Side-chain swaps in a minibinder against an aminoglycoside phosphotransferase domain-containing protein

The target was an aminoglycoside phosphotransferase domain-containing protein from Actinomycetes.

Target sequence: MPSVRGVRQRPRSPRRLPRRARPDPQHRRLRDDLVVLPGLRRPECRPARRDRPAPVVNPPTERAVLRATRRCLRREALSARRVPMGRSHFVFTVELASGEHVIARITRPGRAECFAGFAYWRRQLARVGVPVPRVLSMDLTTTVLPWPIMLLEKASGDDLCNVYADLTAAEKRGVADDLLDIRDRVRSLPPGPGYGGVANYGDLRCHPHWSDVLREYFTGAIDQLTPSQRQRPAVGEIRGALRELRPEFDRIDPLPCLIDATHQNVLVHEGRVTAIVDLDEVGFGDALYPLGVARAGLLARGPEADCIEHVAAPLCVGPVRRRVFDLYSAIACLKMLAPSPLGVTGPPPVDSRIAIRLLTLLDAFAAAAAHGE

Starting binder sequence: DELLTQDDVSTIVSFYFAKLSLKNEDSDDNEEIDKIYKAFEELAKKFKGKKISLEELEKILKKII

Here is the predicted structure of the unmutated complex.
């Protein structure tokens, strides 16, 4: 098309009446879009209740995802393959006829707002130099699939969780330095009106205190544990530490951070971070908390988390902050023992290697948080 | 003519922000877009704990945009 309308030089022959002395065309189209959005009140667009656990559900079929991708992108797509990793959303790799690959992320209808949050935060983070995949398209009102779907460019690199053990010491240092830089860039964004994950700065459903967020994570996790797991001494130790360390939480400023997304949303290539691929929970809180989650995740899968300890060191000065860090990893272990909040995965089987490993870490971190050792 | 809660307004604004962000993925910083974001943030504060009609919300948003 000779330009969508640009048959002529833009300055000589602008479009007619509505555009004379008017804002740029993007601004005008946004107003038109807003006027025709009455469907946003439909039940499938509303957020799910935060307190209600989701049952484990079957993923959409690869064929359904392939069809949805073709419709969203208006491009030919050859195949879709489920990526069986991650706890928060169903993830598919889709091969386009061009040879390009895209990522399809799919969530429950009541959770479409987390994809809206992704689109908002991706823009904010990109403006400060955080490498987040571009959003190519989305359908949050279930018109192409009975699930919300977000289509992302496929970033290069490998999941840090999967390759960490194979990294050299120099590569681990390079990754740690990049994570430090990313944290500082995230924290350069304006402070929030409260604590916890939000879809944008106008989302006032956040908590008035950082301790409220931690308590919500703790109580939500223990409600999903088996009776035997719930009765472990670690649970009482965490509860006590949450109470005792409250003055430390009260000192936390509501600065932006990637709070409690999946513990491993980092892609790496040749010792460098290439992308942050999941923004499940962006909001405001203690920058040390996501490091506690990442530490727990690495230790659940291997013998050490030195890369994360290096990143955490500037935020973890002194014995009281060390207890806080250990408390955060203990809470993370509890959450990883629970089913995923969106029902993508169930809890690890109680006799599995992962569940046993997580319980060992939970006990160690909870004791350290409670006793300072 | 159902009234919108603060949660409903927050959700509508979130979906609008997502649409705005998606349409401007390739744009450099756009001061006009930032003004729209800021105006929606102030709208959320104004209606904290209140209910409004969809018609009233549309009228307010037309003034912002």
């Amino acid at each position: 098309m000779p330009s969508v309308r640009g048959v002529r030089q833009r300055p000589r022959s602008p479009r007619r009446l509505p555009r004379r002395a008017r804002p740029d065309p993007q601004h005008r189209r946004l107003r038109d879009d807003l006027v025709v959005l009455p469907g946003l009140r439909r039940p499938e667009c509303r957020p799910a209740r935060r307190d209600r656990p989701a049952p484990v559900v079957n993923p959409p079929t690869e064929r359904a995802v392939l069809r949805a991708t073709r419709r969203c992108l208006r491009r030919e797509a050859l195949s879709a393959r489920r990526v069986p990793m991650g706890r928060s959303h169903f993830v598919f790799t889709v091969e386009l006829a061009s040879g390009e690959h895209v990522i399809a992320r799919i969530t429950r209808p009541g959770r479409a707002e987390c994809f809206a949050g992704f689109a908002y935060w991706r823009r904010q983070l990109a403006r400060v130099g955080v490498p987040v995949p571009r959003v190519l398209s989305m359908d949050l009102t279930t018109t192409v699939l009975p699930w919300p779907i977000m289509l992302l460019e496929k970033a290069s690199g490998d999941d840090l969780c999967n390759v960490y053990a194979d990294l050299t010491a120099a590569e681990k240092r390079g990754v740690a330095d990049d994570l430090l830089d990313i944290r500082d860039r995230v924290r350069s964004l304006p402070p929030g009106p409260g604590y916890g994950g939000v879809a944008n700065y106008g989302d006032l459903r956040c908590h008035p205190h950082w301790s409220d967020v931690l308590r919500e994570y703790f109580t939500g996790a223990i409600d999903q544990l088996t009776p035997s797991q719930r009765q472990r001494p670690a649970v009482g130790e965490i509860r006590g530490a949450l109470r005792e360390l409250r003055p430390e939480f009260d000192r936390i400023d509501p600065l932006p951070c990637l709070i409690d997304a999946t513990h491993q949303n980092v892609l790496v290539h040749e010792g460098r971070v290439t992308a942050i691929v999941d923004l499940d929970e962006v909001g405001f809180g203690d920058a040390l908390y996501p490091l506690g989650v990442a530490r727990a995740g690495l230790l659940a899968r291997g013998p050490e988390a030195d890369c994360i300890e290096h990143v955490a060191a500037p935020l973890c000065v002194g014995p009281v902050r060390r207890r806080v860090f250990d408390l955060y990893s203990a809470i993370a272990c509890l959450k990883m023992l629970a089913p995923s909040p969106l029902g993508v995965t169930g809890p690890p089987p109680v006799d599995s290697r992962i569940a046993i490993r997580l319980l060992t870490l939970l006990d160690a971190f909870a004791a350290a948080a409670a006793h300072g050792e | 003519d159902e009234l919108l809660t603060q949660d409903d307004v927050s959700t509508i604004v979130s979906f609008y922000f997502a649409k705005l962000s998606l349409k401007n993925e390739d744009s450099d910083d756009n001061e006009e877009i930032d003004k729209i974001y800021k105006a929606f943030e102030e709208l959320a504060k104004k209606f904290k704990g209140k209910k409004i009609s969809l018609e009233e919300l549309e009228k307010i948003l037309k003034k912002i945009i």

All structures and binding outcomes described here came from computation rather than experiment.

Trial 1. L22A+E25K replaced a binder leucine that lay against target V135 and S137 and a loop glutamate that formed salt bridges with target R122 and R134. The predicted affinity fell far below that of the starting binder, which remained the parent sequence. In a shifted pose, A22 only grazed target M138 and K25 had no lasting contact. Lost hydrophobic bulk and a positive charge near two arginines may both have contributed.

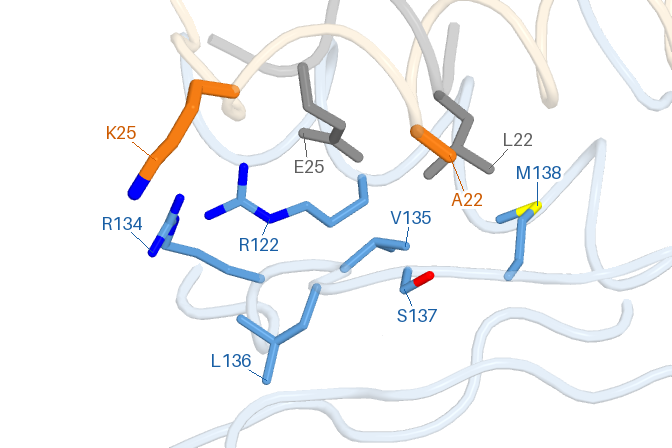
L22A+E25K near target R122, R134, V135 and M138, with old side chains gray, new ones orange and target residues blue. Only one of the repeated predictions is pictured each time, with dashes for its possible hydrogen bonds; the text follows the consensus of the predictions, so the two can differ.

Trial 2. S14R+E41F changed a helix 1 serine, hydrogen-bonded to target E113 and N200, and a helix 2 glutamate resting on target Y201 and G202. This form was predicted to grip the target far less tightly and was dropped. It could not be placed reliably on the target, so no contacts were available to explain the loss.

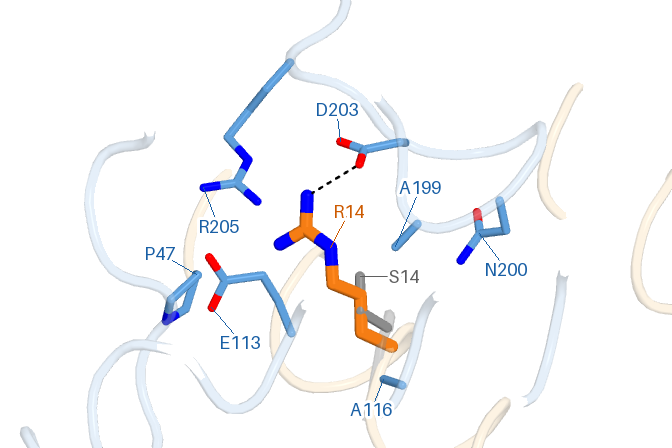
S14R with target E113, N200 and D203.

Trial 3. K19A+Y37F altered a helix 1 lysine touching target D33 and a helix 2 tyrosine touching target Y120 and R123. According to the prediction, the binder became better at holding the target, and both swaps entered the parent sequence. The pose moved: A19 brushed target L37, F37 stayed on target Y120, and binder L22 reached target A119. The ring at position 37 apparently sufficed without its hydroxyl, although neither swap was tested alone.

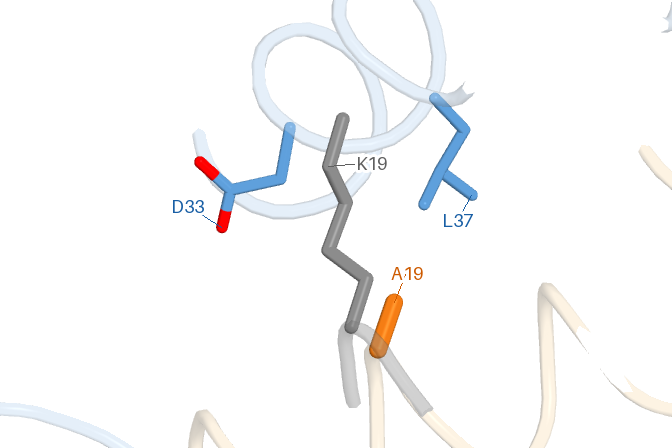
K19A with target D33 and L37.

Trial 4. F15L+L22Y exchanged two helix 1 residues, the first seated on target A112, A116 and L140, the second on target A119, V135 and M138. The variant was expected to be less able to bind and was set aside. With the binder repositioned, L15 met target L40 and L140 but neither alanine, while Y22 met target V135, S137 and M138. Leucine may have filled the hydrophobic patch less completely than phenylalanine.

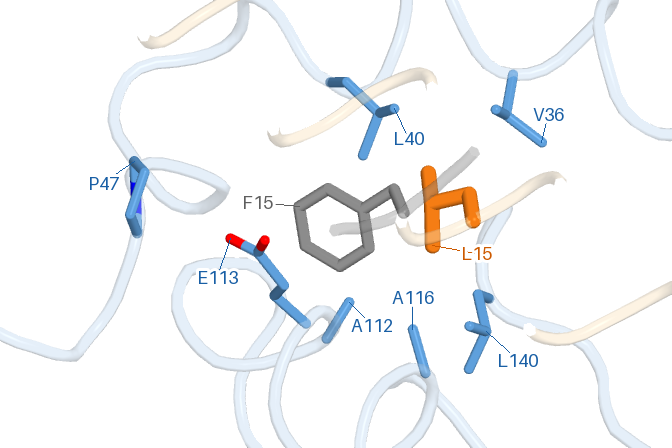
F15L with target L40, A112, A116 and L140.

Trial 5. In T11Y+F17M+E58L, the original threonine had hydrogen-bonded to target E113 and R205, the phenylalanine had covered target Y120 and N200, and the helix 3 glutamate had skimmed target L40. Once swapped, the binder was predicted to grip about as tightly as the parent sequence, which was retained. In an altered pose, Y11 lay against target R46, P47 and E113, M17 kept the same partners, and L58 had none. New packing may have offset the lost hydrogen bonds.

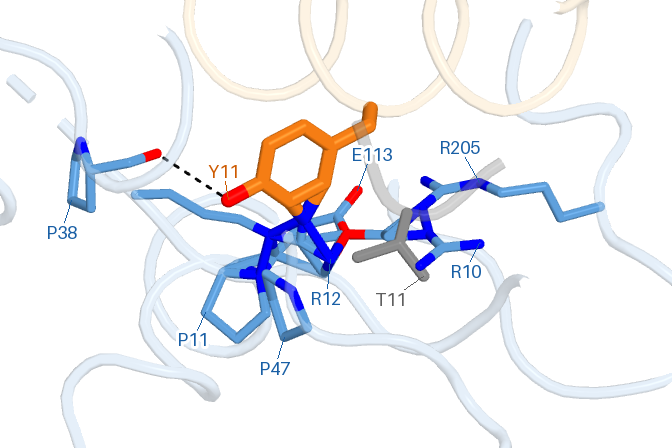
T11Y with target P47, E113 and R205.

Trial 6. Q6I+E58W replaced residues on binder helices 1 and 3 that lightly touched target L204 and L40, respectively. The computed affinity trailed that of the parent sequence by a wide margin, and the pair was discarded. The binder shifted, and neither new side chain found a stable partner. The added hydrophobic surface thus seemed unused, though this did not explain so large a loss.

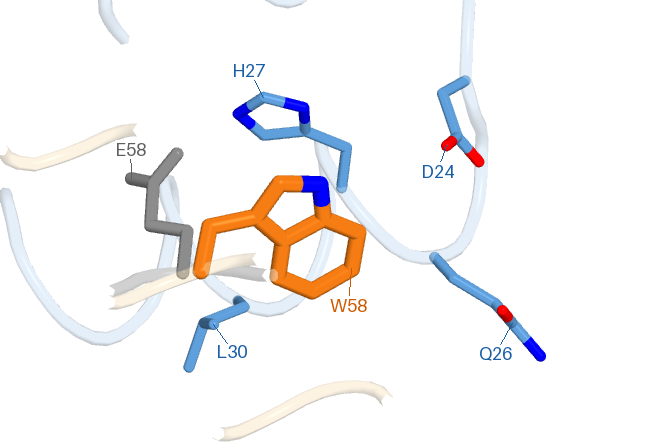
E58W with target Q26, H27 and L30, the old binder superimposed on the new pose.

Trial 7. D1W+E25F changed the binder's first residue, which had no persistent contact, and the loop glutamate paired with target R122. This form gripped far less tightly in the model and was not kept. The pose changed, W1 remained free, and F25 only grazed target R134 and V135. Loss of the salt bridge was a plausible cause, since the ring gained little packing in return.

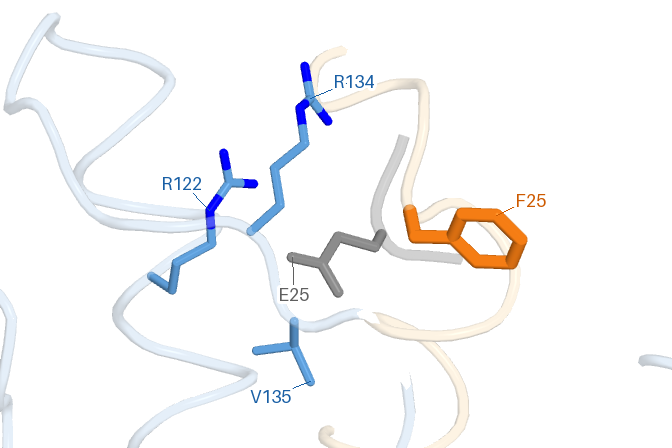
E25F with target R122, R134 and V135.

Trial 8. L22Y+I33V+K59D involved the leucine on target A119, V135 and M138, a helix 2 isoleucine on target R123, and a helix 3 lysine with no regular partner. The prediction made this binder better at holding the target, and it became the parent sequence. Y22 spanned target V135, L136, S137 and M138, V33 stayed on target R123, and D59 was unengaged. A shift brought binder Y16 and A19 onto target D33 and binder L61 onto target L34. The broad ring probably suited the target strand, but L22Y had also appeared in trial 4, so the accompanying swaps evidently mattered.

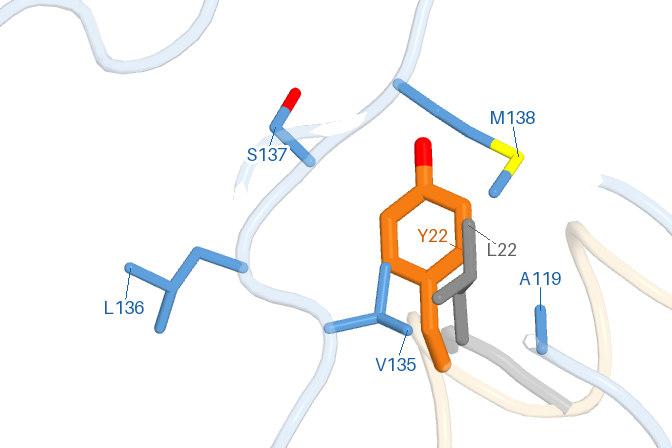
L22Y with target A119 and V135 through M138.

Trial 9. E25S+D29S+L61M replaced the glutamate contacting target R122 and R134, a helix 2 aspartate skimming target Q26 and L30, and a helix 3 leucine on target L34. The variant was predicted to be far less able to bind, and the parent sequence stood. M61 kept its partner, but both serines made only glancing contacts, and the displaced binder lost packing on target L37 and L40. Removing the charge at position 25 was again a likely contributor.

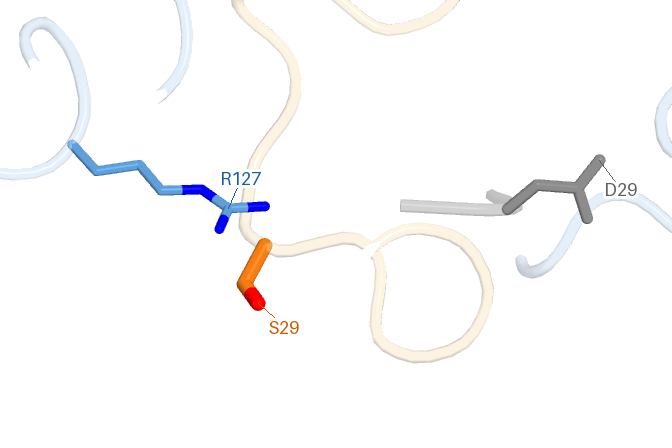
D29S with target R127, the old binder superimposed on the new pose.

Trial 10. N30Y+E58L altered a helix 2 asparagine hydrogen-bonded to target R123 and the glutamate now resting on target L37. With these swaps, the binder was expected to grip far more loosely than the parent sequence, so neither was kept. Y30 leaned on target R123 without hydrogen bonds, while L58 touched target L34 and L37. Because E58L had been tolerated in trial 5, albeit in another background, the missing hydrogen bonds seemed the likelier cause.

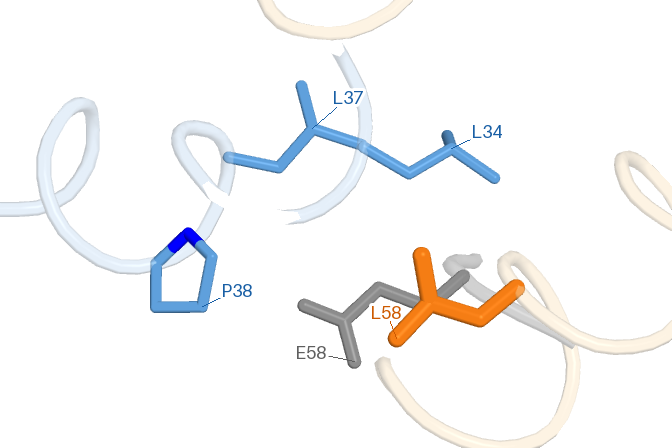
E58L with target L34, L37 and P38.

Trial 11. S21K+E25Q exchanged a helix 1 serine lying against target R123 and the glutamate bridged to target R122. The modelled affinity lagged far behind that of the parent sequence, which stayed in place. No dependable pose emerged, although adding a positive charge and removing a negative one beside these arginines was plausibly unfavorable.

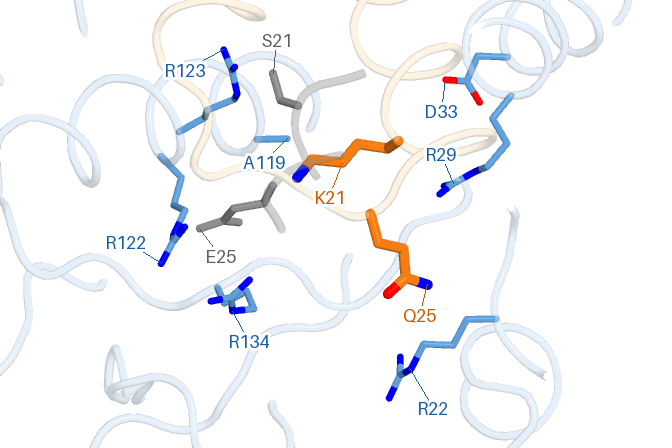
S21K+E25Q with target R122, R123 and R134, the variant superimposed on the earlier design's pose.

Trial 12. L20I+V33L changed a helix 1 leucine against target L30 and the helix 2 valine against target R123. This form was computed to grip less tightly and was dropped. Both contacts became marginal, and binder D34 lost its salt bridge to target R123. As both positions stayed hydrophobic, side-chain shape was probably responsible.

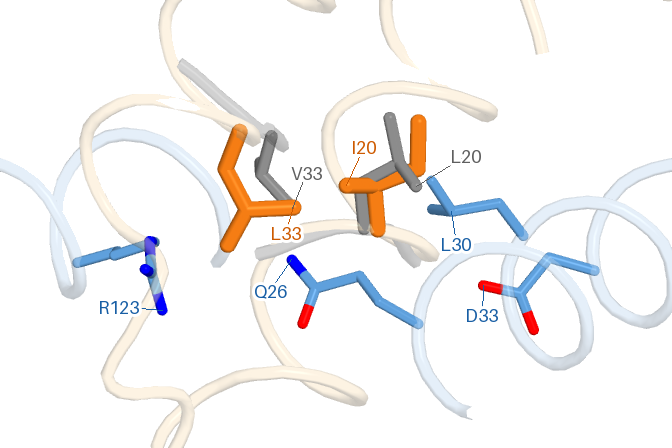
L20I+V33L with target L30 and R123.

Trial 13. K23H+L54Y replaced a helix 1 lysine salt-bridged to target D33 and a helix 3 leucine touching target L37 and R41. By the prediction, the binder became worse at holding the target, and the parent sequence was unchanged. H23 merely brushed target R29 and D33, and Y54 retained only target R41. The shorter, mostly neutral histidine was probably a poor partner for aspartate, though reduced packing at position 54 may also have counted.

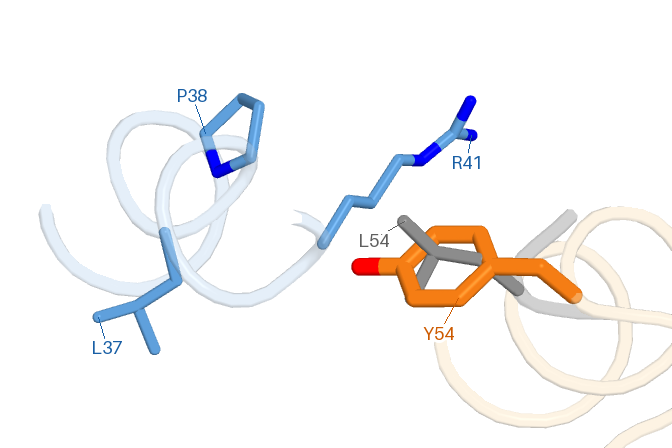
L54Y with target L37, P38 and R41.

Trial 14. F37H+L54D altered the helix 2 phenylalanine on target Y120 and the same leucine on target L37 and R41. The variant was predicted to leave the binder far less able to bind and was discarded. H37 stayed on target Y120 and D54 formed a salt bridge with target R41, but binder I12 left target L37 and L40. The new ion pair apparently could not compensate for making two hydrophobic positions polar.

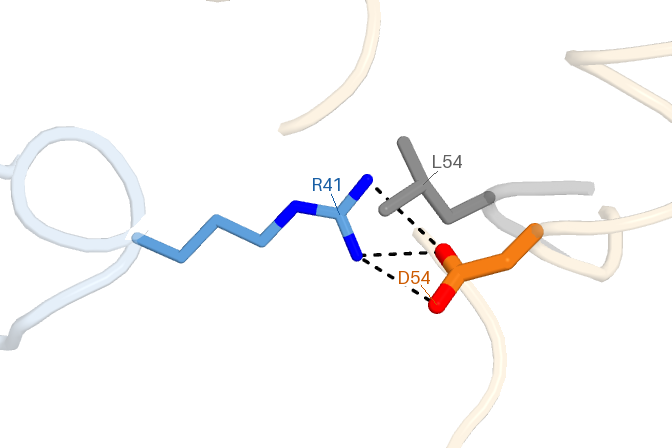
L54D with target R41, the old binder superimposed on the new pose.

Trial 15. Q6N+D7S shortened two residues early in helix 1, a glutamine that skimmed target L204 and R205 and an aspartate that lay against target R205. Once both swaps were made, the binder was predicted to grip more tightly than the parent sequence, which it replaced. N6 settled on target L204, S7 stayed on target R205, and binder S10 gained hydrogen bonds to target D203 and the backbone of target L204. The smaller side chains may have let the helix sit closer to this loop.

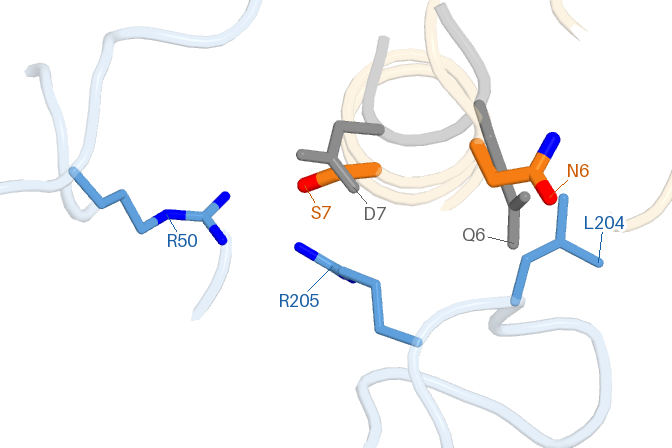
Q6N+D7S with target L204 and R205.

The best design overall carried Q6N+D7S+K19A+L22Y+I33V+Y37F+K59D, from trials 3, 8 and 15. Its interface was modelled with confidence, and its predicted binding far exceeded that of the starting binder.

Final binder sequence: DELLTNSDVSTIVSFYFAALSYKNEDSDDNEEVDKIFKAFEELAKKFKGKKISLEELEDILKKII

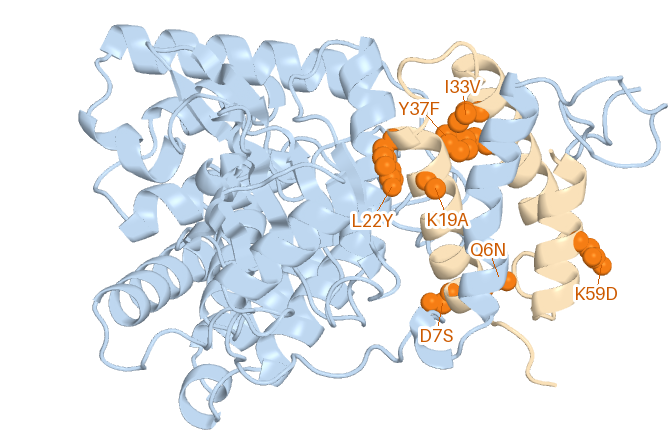
The final complex, with the target pale blue, the binder pale orange and side chains differing from the start as orange spheres.

The predictions favored aromatic binder residues at three sites: F15 on the patch around target A112, A116 and L140, Y22 along target V135 through M138, and F37 on target Y120. Aliphatic L20, V33 and L54 added packing, while small polar residues at positions 6, 7 and 10 suited the target loop from D203 to R205. The preferred polar pairings were binder E25 with target R122, binder N30 and D34 with target R123, and binder K23 with target D33.

Every variant lacking E25 was predicted to bind far worse. The predictions also disfavored variants that placed lysine beside the target's arginine cluster, made hydrophobic contact positions polar, or added tryptophan at the margins. Because swaps were always made in groups, these preferences for individual positions remained inferences.